Design review of a nanobody against a Darwinula stevensoni lipid-recognition protein

The target was the MD-2-related lipid-recognition domain-containing protein of Darwinula stevensoni, possibly a single domain of it: MKVFIFLFCSIATAFATEGWVDCGGSASDHGLDISDCPRVPCVFSHGDQFTITGTFTSNVESRTLVPYALITAGGIELDITELLGIDENACNDLVTGDCPIQAGEDLVYRTSGTIIDIPGVSGDLIVTMILAGDNGEDDPLTCAEVHFYIE

The starting binder was a 124-residue nanobody: QVQLVESGGGLVQAGDSLRLACAASGIDPSKYAMGWFRQAPGKEREYIARIKASGLVAYYADSVKGRYTISRDNAKNTAYLQMNSLKPEDTANYYCAAILLSVRSTEESFWDYWGQGTQVTVSS

Predicted starting complex, target first:
Amino acid sequence: MKVFIFLFCSIATAFATEGWVDCGGSASDHGLDISDCPRVPCVFSHGDQFTITGTFTSNVESRTLVPYALITAGGIELDITELLGIDENACNDLVTGDCPIQAGEDLVYRTSGTIIDIPGVSGDLIVTMILAGDNGEDDPLTCAEVHFYIE
Amino acid sequence: QVQLVESGGGLVQAGDSLRLACAASGIDPSKYAMGWFRQAPGKEREYIARIKASGLVAYYADSVKGRYTISRDNAKNTAYLQMNSLKPEDTANYYCAAILLSVRSTEESFWDYWGQGTQVTVSS
């Protein structure tokens, strides 16, 4: 099992969520962990608390960092970031690194929130999770698509 | 009942600045993003800016980015639009609007509440 453990057992990065999709962004080395979710779909119930940890190396300067949690429901794009209890100033949630962000800086972002009941939002959904700098959400630092199942 | 009332419009010269205000009543400022649209003569209503409930995060259409600044004062339940370096093509009726914070759409049909508009005219 020695050679294969390097693919599955990264104790320094253990608990990273498997199966999320990198949807772009200017940063490199993007890693993601969602609490209680070793692999997508991430299964939660209303009222559950979660912690999200994102790791990345920024390739740009940025004075700001803004998180987005985006879903599409009934053909409508919804930003549920604040509804989940996530601080819209992600600079406050940097565990490693600070704003203003320097190019080449390694960052660890960690935030927590609560799964709330949003009418019409249950079962399978894709949440697009973005960290945007000064260039906005259309040219973000990180982008992750994560499959959730809300019971 | 919700009311949005714009003020601050007028006639200015190209290169001037104006500040619009939108006094809101009957909405919970913690649940609504505030925004501005404009409608030039003979054109469709155009989304130009939005600010999230906290006042910390704002968005701009490309046509006004760098020249306009949206802000809000939740204690007064009022949103503002600072317009700098005005051009004749900025001539329009400016509308304040409110949308549920979670709804990202820039399409006017998704915005729940609207003001009556305030006219901005920029002469060359």

The site was acidic, with hydrophobic residues interspersed. The binder's CDR3 paired backbone to backbone with the target strand running from Ile76 to Asp79 and reached Glu82 in the adjoining helix. CDR2 also met target Asp79 and Glu82, along with Val66 and Tyr68 on another strand and Glu88 and Glu137 in loops. Numbering is sequential along each chain, not by an antibody scheme. All structures and binding outcomes here were computed, not measured.

Round 1 combined p.Leu101Lys, p.Ser102Ile, p.Val103Ile and p.Arg104Lys in CDR3. Leu101 had rested on target Glu82, Ser102 had paired with the Asp79 backbone, Val103 had only grazed the strand, and Arg104 had formed salt bridges with Glu77 and Glu137. The variant's predicted affinity increased, and it became the incumbent, the best design so far. Lys101 formed a salt bridge with target Glu82, while Ile102 kept the backbone bond and added packing against Leu78, Ile80 and Leu83. Ile103 stayed peripheral, and Lys104 retained the bridge to Glu137 but not to Glu77. Charge pairing and hydrophobic burial both plausibly helped, though neither was isolated.

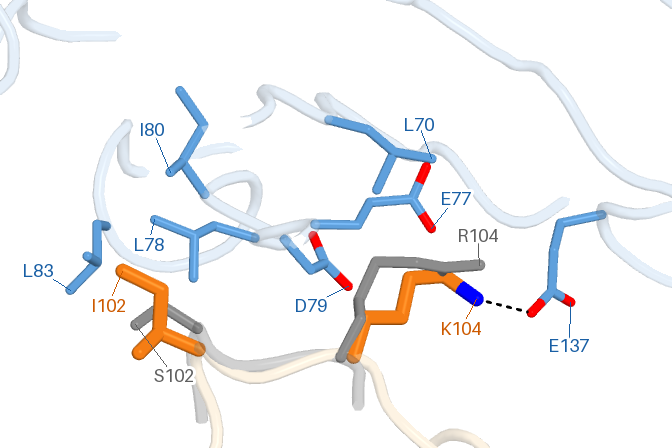
Mutations p.Arg104Lys and p.Ser102Ile near target Glu77, Leu78, Ile80, Leu83 and Glu137, with old side chains gray, new ones orange and target residues blue. Only one of the repeated predictions is pictured each time, with dashes for its possible hydrogen bonds; some don't hold up in repeat predictions, and the text doesn't count them.

Round 2 tested p.Ala53Leu, at a CDR2 position with no steady target contact. Modelled binding was worse than the incumbent's, and the mutation was dropped. Leucine found no lasting partner either, while binder Leu56 replaced Val57 against target Val66. The added bulk may have shifted the loop unfavorably.

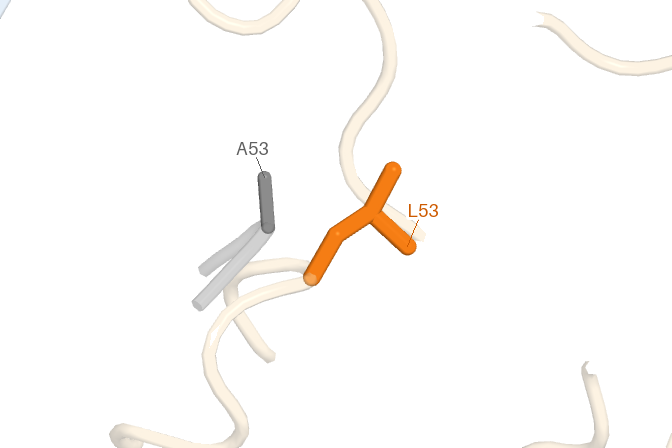
Mutation p.Ala53Leu, with the old binder laid onto the new pose and no target residue close enough to draw.

Round 3 introduced p.Ile102Phe, where isoleucine lay against target Leu78, Ile80 and Leu83. The variant was predicted to be about as effective a binder, and the incumbent stayed. Phenylalanine kept the backbone bond and touched Leu78 and Leu83, though not Ile80. The patch apparently accepted either hydrophobic shape.

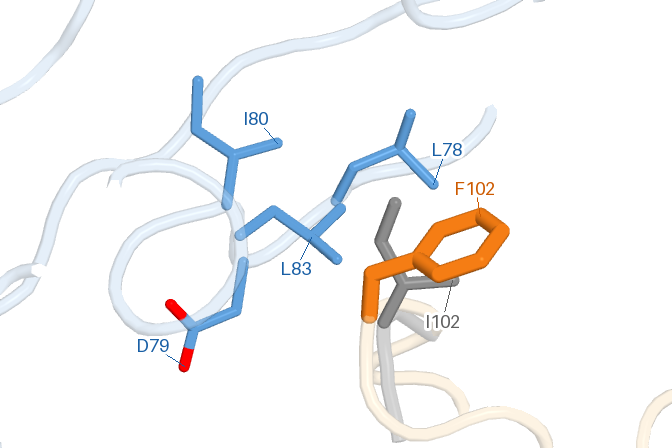
Mutation p.Ile102Phe beside target Leu78, Asp79, Ile80 and Leu83.

Round 4 made p.Ile102Arg, replacing the same isoleucine on that hydrophobic patch. Predicted affinity fell sharply, and the mutation was discarded. The variant could not be placed on the target reliably. Although the wider site was acidic, this side chain faced nonpolar residues, where burying a charge was probably costly.

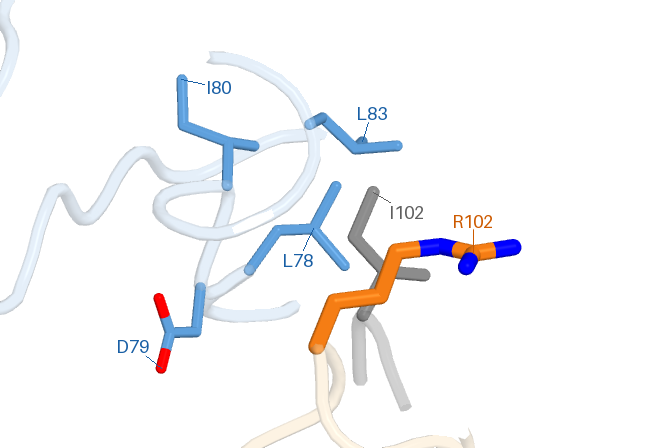
Mutation p.Ile102Arg beside target Leu78, Asp79, Ile80 and Leu83.

Round 5 tried p.Tyr59Trp in CDR2, where the incumbent's tyrosine only brushed target Glu137. Computed binding was better than the incumbent's, and the mutation was kept. Tryptophan packed against Glu137, and elsewhere binder Ser105 gained a backbone hydrogen bond with target Glu77. The larger ring probably filled space that tyrosine had left open.

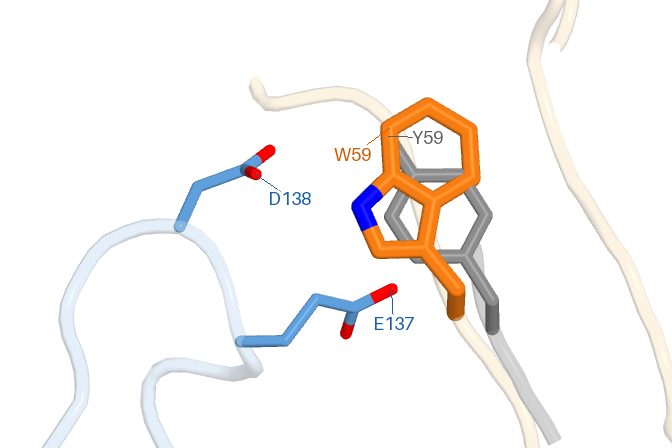
Mutation p.Tyr59Trp near target Glu137 and Asp138.

Round 6 combined p.Leu56Phe, p.Ser105Gly and p.Phe110Gly. Leu56 had skimmed target Glu88, Ser105 had hydrogen-bonded to the Glu77 backbone, and Phe110 had leaned on Ile76. The variant was predicted to be a much weaker binder and was set aside. No dependable pose emerged. The glycines removed contacting side chains and may have loosened CDR3, but the effects of the three mutations could not be separated.

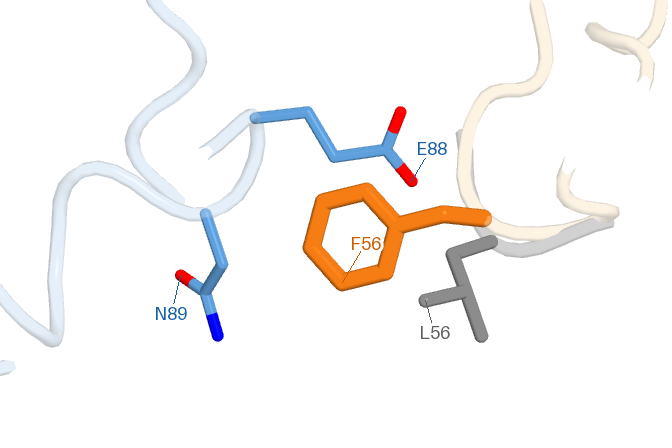
Mutation p.Leu56Phe near target Glu88 and Asn89, with the variant laid onto the earlier design's pose.

Round 7 tested p.Ile103Glu, at a residue in only marginal contact with target Ile76, Glu77 and Leu78. Predicted affinity dropped steeply, so isoleucine stayed. The modelled complex was too uncertain to assign contacts. A carboxylate near target Glu77 and Asp79 may have been repelled, or the isoleucine may have been supporting the loop's shape.

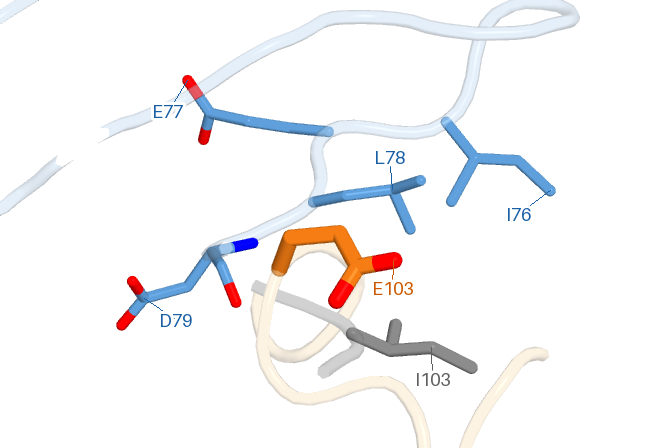
Mutation p.Ile103Glu near target Ile76 to Asp79, with the variant laid onto the earlier design's pose.

Round 8 introduced p.Lys52Arg in CDR2, where lysine touched target Tyr68 and formed a salt bridge with Asp79. Modelled binding improved on the incumbent's, and the mutation was carried forward. Arginine bridged both Asp79 and Glu88, hydrogen-bonded to the Pro67 backbone and lay against Thr81 and Glu82. Binder Ala53 and Ser54 gained backbone hydrogen bonds to target Glu82, although Lys101 lost its salt bridge there. The broad guanidinium group probably linked more acceptors than lysine's amine could.

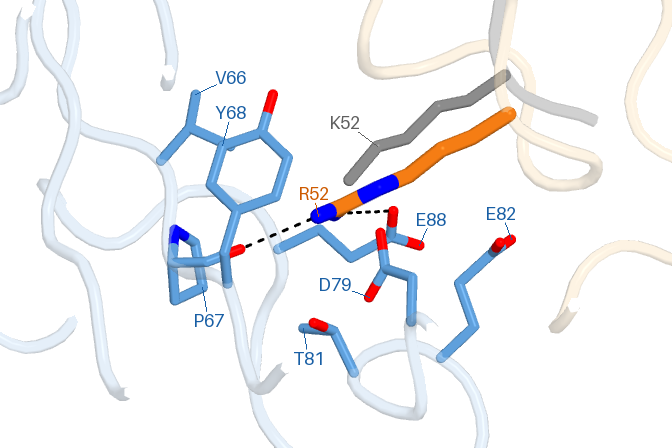
Mutation p.Lys52Arg among target Pro67, Tyr68, Asp79, Thr81, Glu82 and Glu88.

Round 9 combined p.Lys31Asp, p.Leu56Ile and p.Phe110Tyr. Lys31 in CDR1 had no stable contact, Leu56 rested on target Glu88, and Phe110 on Ile76. The variant was expected to bind about equally well and was not adopted. Asp31 stayed clear of the target, and Ile56 and Tyr110 kept their predecessors' partners, consistent with conservative changes at the interface.

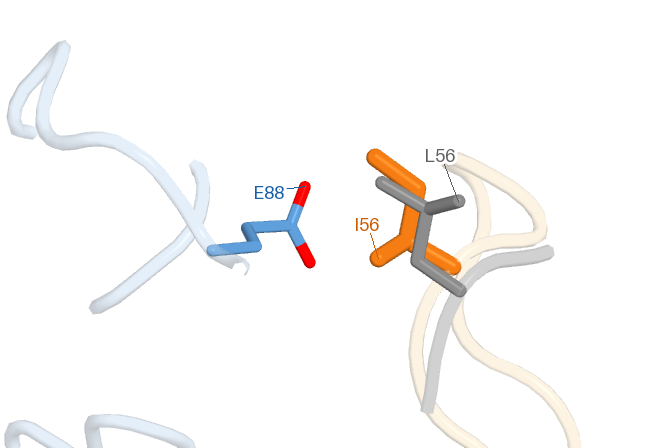
Mutation p.Leu56Ile beside target Glu88.

Round 10 made p.Lys104Met. The lysine lay along target Leu70, Glu77 and Asp79, paired with the Glu77 backbone and formed a salt bridge with Glu137. Predicted affinity decreased, and lysine was retained. Methionine preserved the backbone bond and the packing on Glu77 and Asp79, but lost Leu70 and the salt bridge. Its similar length suggested that the missing charge was the main cost.

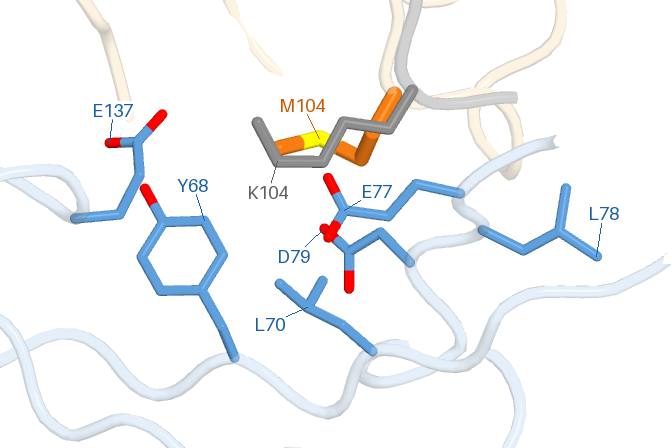
Mutation p.Lys104Met among target Leu70, Glu77, Asp79 and Glu137.

Round 11 tried p.Lys104Arg, restoring the starting residue where lysine bridged to target Glu137. Computed binding was on par with that of the incumbent, which stayed. Arginine reproduced lysine's contacts and added a salt bridge with Glu77, to no evident benefit. Either long, positive side chain seemed sufficient.

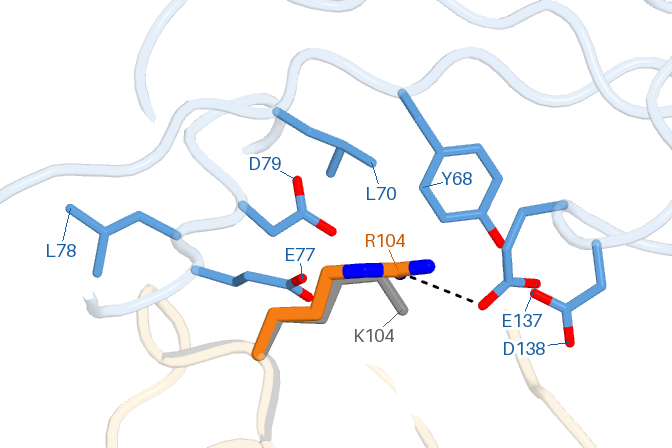
Mutation p.Lys104Arg among target Leu70, Glu77, Asp79 and Glu137.

Round 12 tested p.Ile102Gly. In this incumbent, isoleucine touched target Leu83 and paired with the Asp79 backbone. The variant was predicted to be a weaker binder and was dropped. The backbone bond survived, but the Leu83 contact went, as did binder Trp59's hydrogen bond to target Asp138 and Lys104's contact with Leu70. Lost hydrophobic burial and greater flexibility were the likely causes.

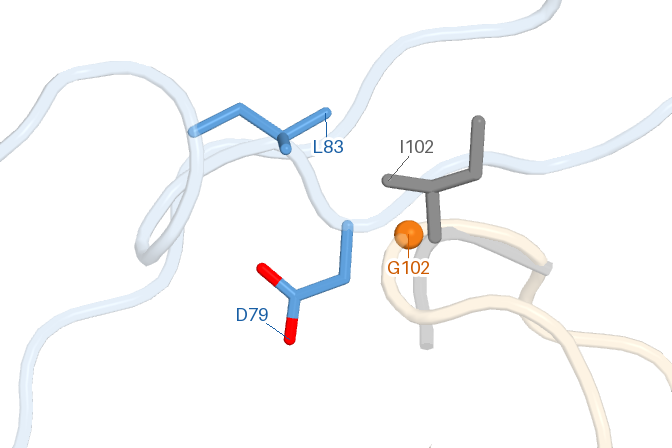
Mutation p.Ile102Gly beside target Asp79 and Leu83.

Round 13 introduced p.Ile102Glu, again replacing the isoleucine that met target Asp79 and Leu83. Predicted affinity declined greatly, and the incumbent stood. Glutamate kept both contacts, so these alone did not explain the result. Placing a negative charge against a hydrophobic patch bordered by acids was probably the penalty. As with arginine, a charge here fared worse than having no side chain.

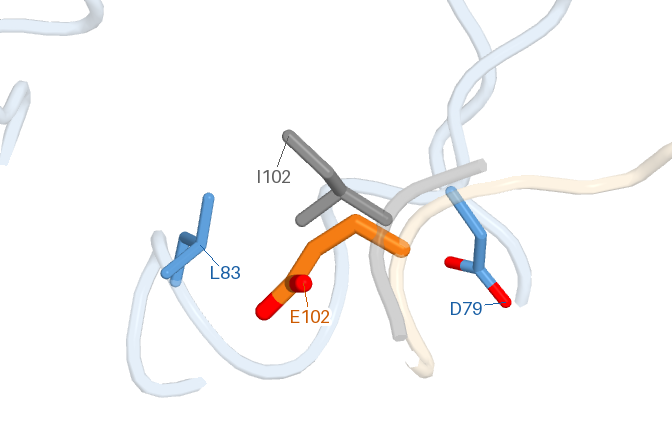
Mutation p.Ile102Glu beside target Asp79 and Leu83.

Round 14 combined p.Lys31Asp, p.Val57Ala and p.Phe110Tyr. Lys31 had no steady partner, Val57 touched target Val66, and Phe110 touched Ile76. Modelled binding was better than the incumbent's, and all three mutations were kept. Asp31 remained out of contact, and Ala57 and Tyr110 held the same partners. Binder Arg52 gained packing on target Tyr68 and a hydrogen bond to Thr81 but lost its Glu88 salt bridge, while Leu56 reached target Asn89. Comparison with round 9 hinted that the smaller alanine let CDR2 settle differently, but p.Val57Ala was never tested alone.

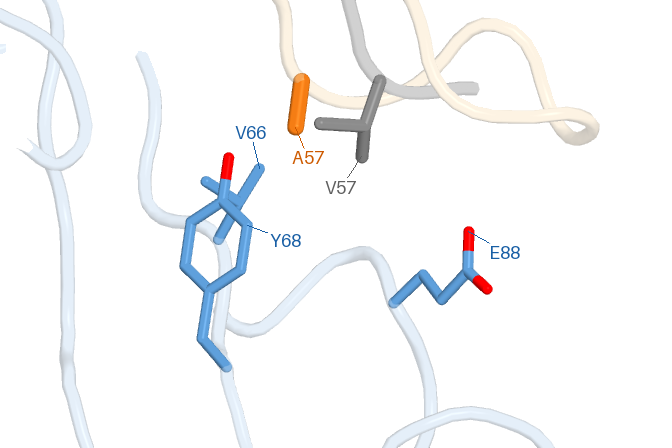
Mutation p.Val57Ala near target Val66, Tyr68 and Glu88.

Round 15 made p.Tyr110Leu, where tyrosine rested on target Ile76. The variant was predicted to bind about as well, and tyrosine stayed. Leucine also packed against Ile76, suggesting that this contact did not require an aromatic ring.

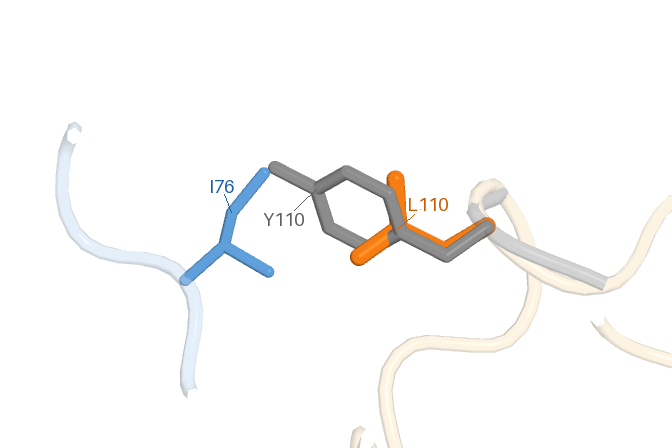
Mutation p.Tyr110Leu beside target Ile76.

The best design overall came from round 14 and carried the mutations of rounds 1, 5, 8 and 14. It had a confidently modelled interface and was predicted to bind far better than the start. Its sequence was: QVQLVESGGGLVQAGDSLRLACAASGIDPSDYAMGWFRQAPGKEREYIARIRASGLAAWYADSVKGRYTISRDNAKNTAYLQMNSLKPEDTANYYCAAILKIIKSTEESYWDYWGQGTQVTVSS

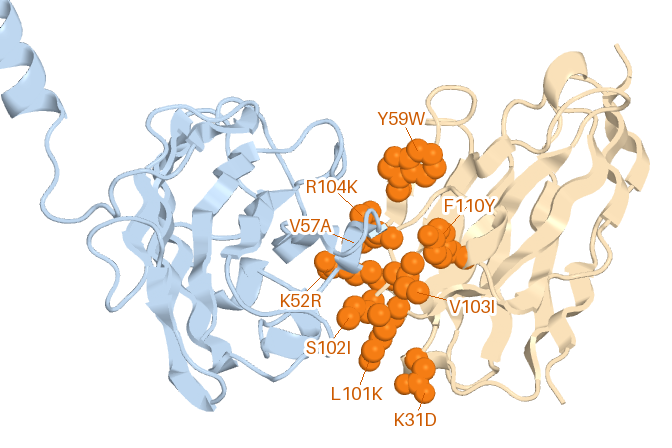
The whole final complex, with the target pale blue, the binder pale orange and side chains that differ from the start as orange spheres.

The predictions favored a binder that paired CDR3 with the target backbone at Glu77 and Asp79 and matched each side chain to its immediate surroundings. Binder position 102 did best with a hydrophobic residue, isoleucine or phenylalanine, against target Leu78 and Leu83. Position 104 wanted lysine or arginine reaching target Glu137. In CDR2, the models preferred arginine at 52 between target Asp79 and Glu88, and tryptophan at 59 against Glu137. With less certainty, they supported lysine at 101 by target Glu82 and alanine at 57 by Val66, while phenylalanine, tyrosine or leucine at 110 could cover target Ile76. They disfavored either charge or glycine at 102, glutamate at 103, uncharged methionine at 104, leucine's bulk at 53, and glycines at 105 and 110 combined with phenylalanine at 56.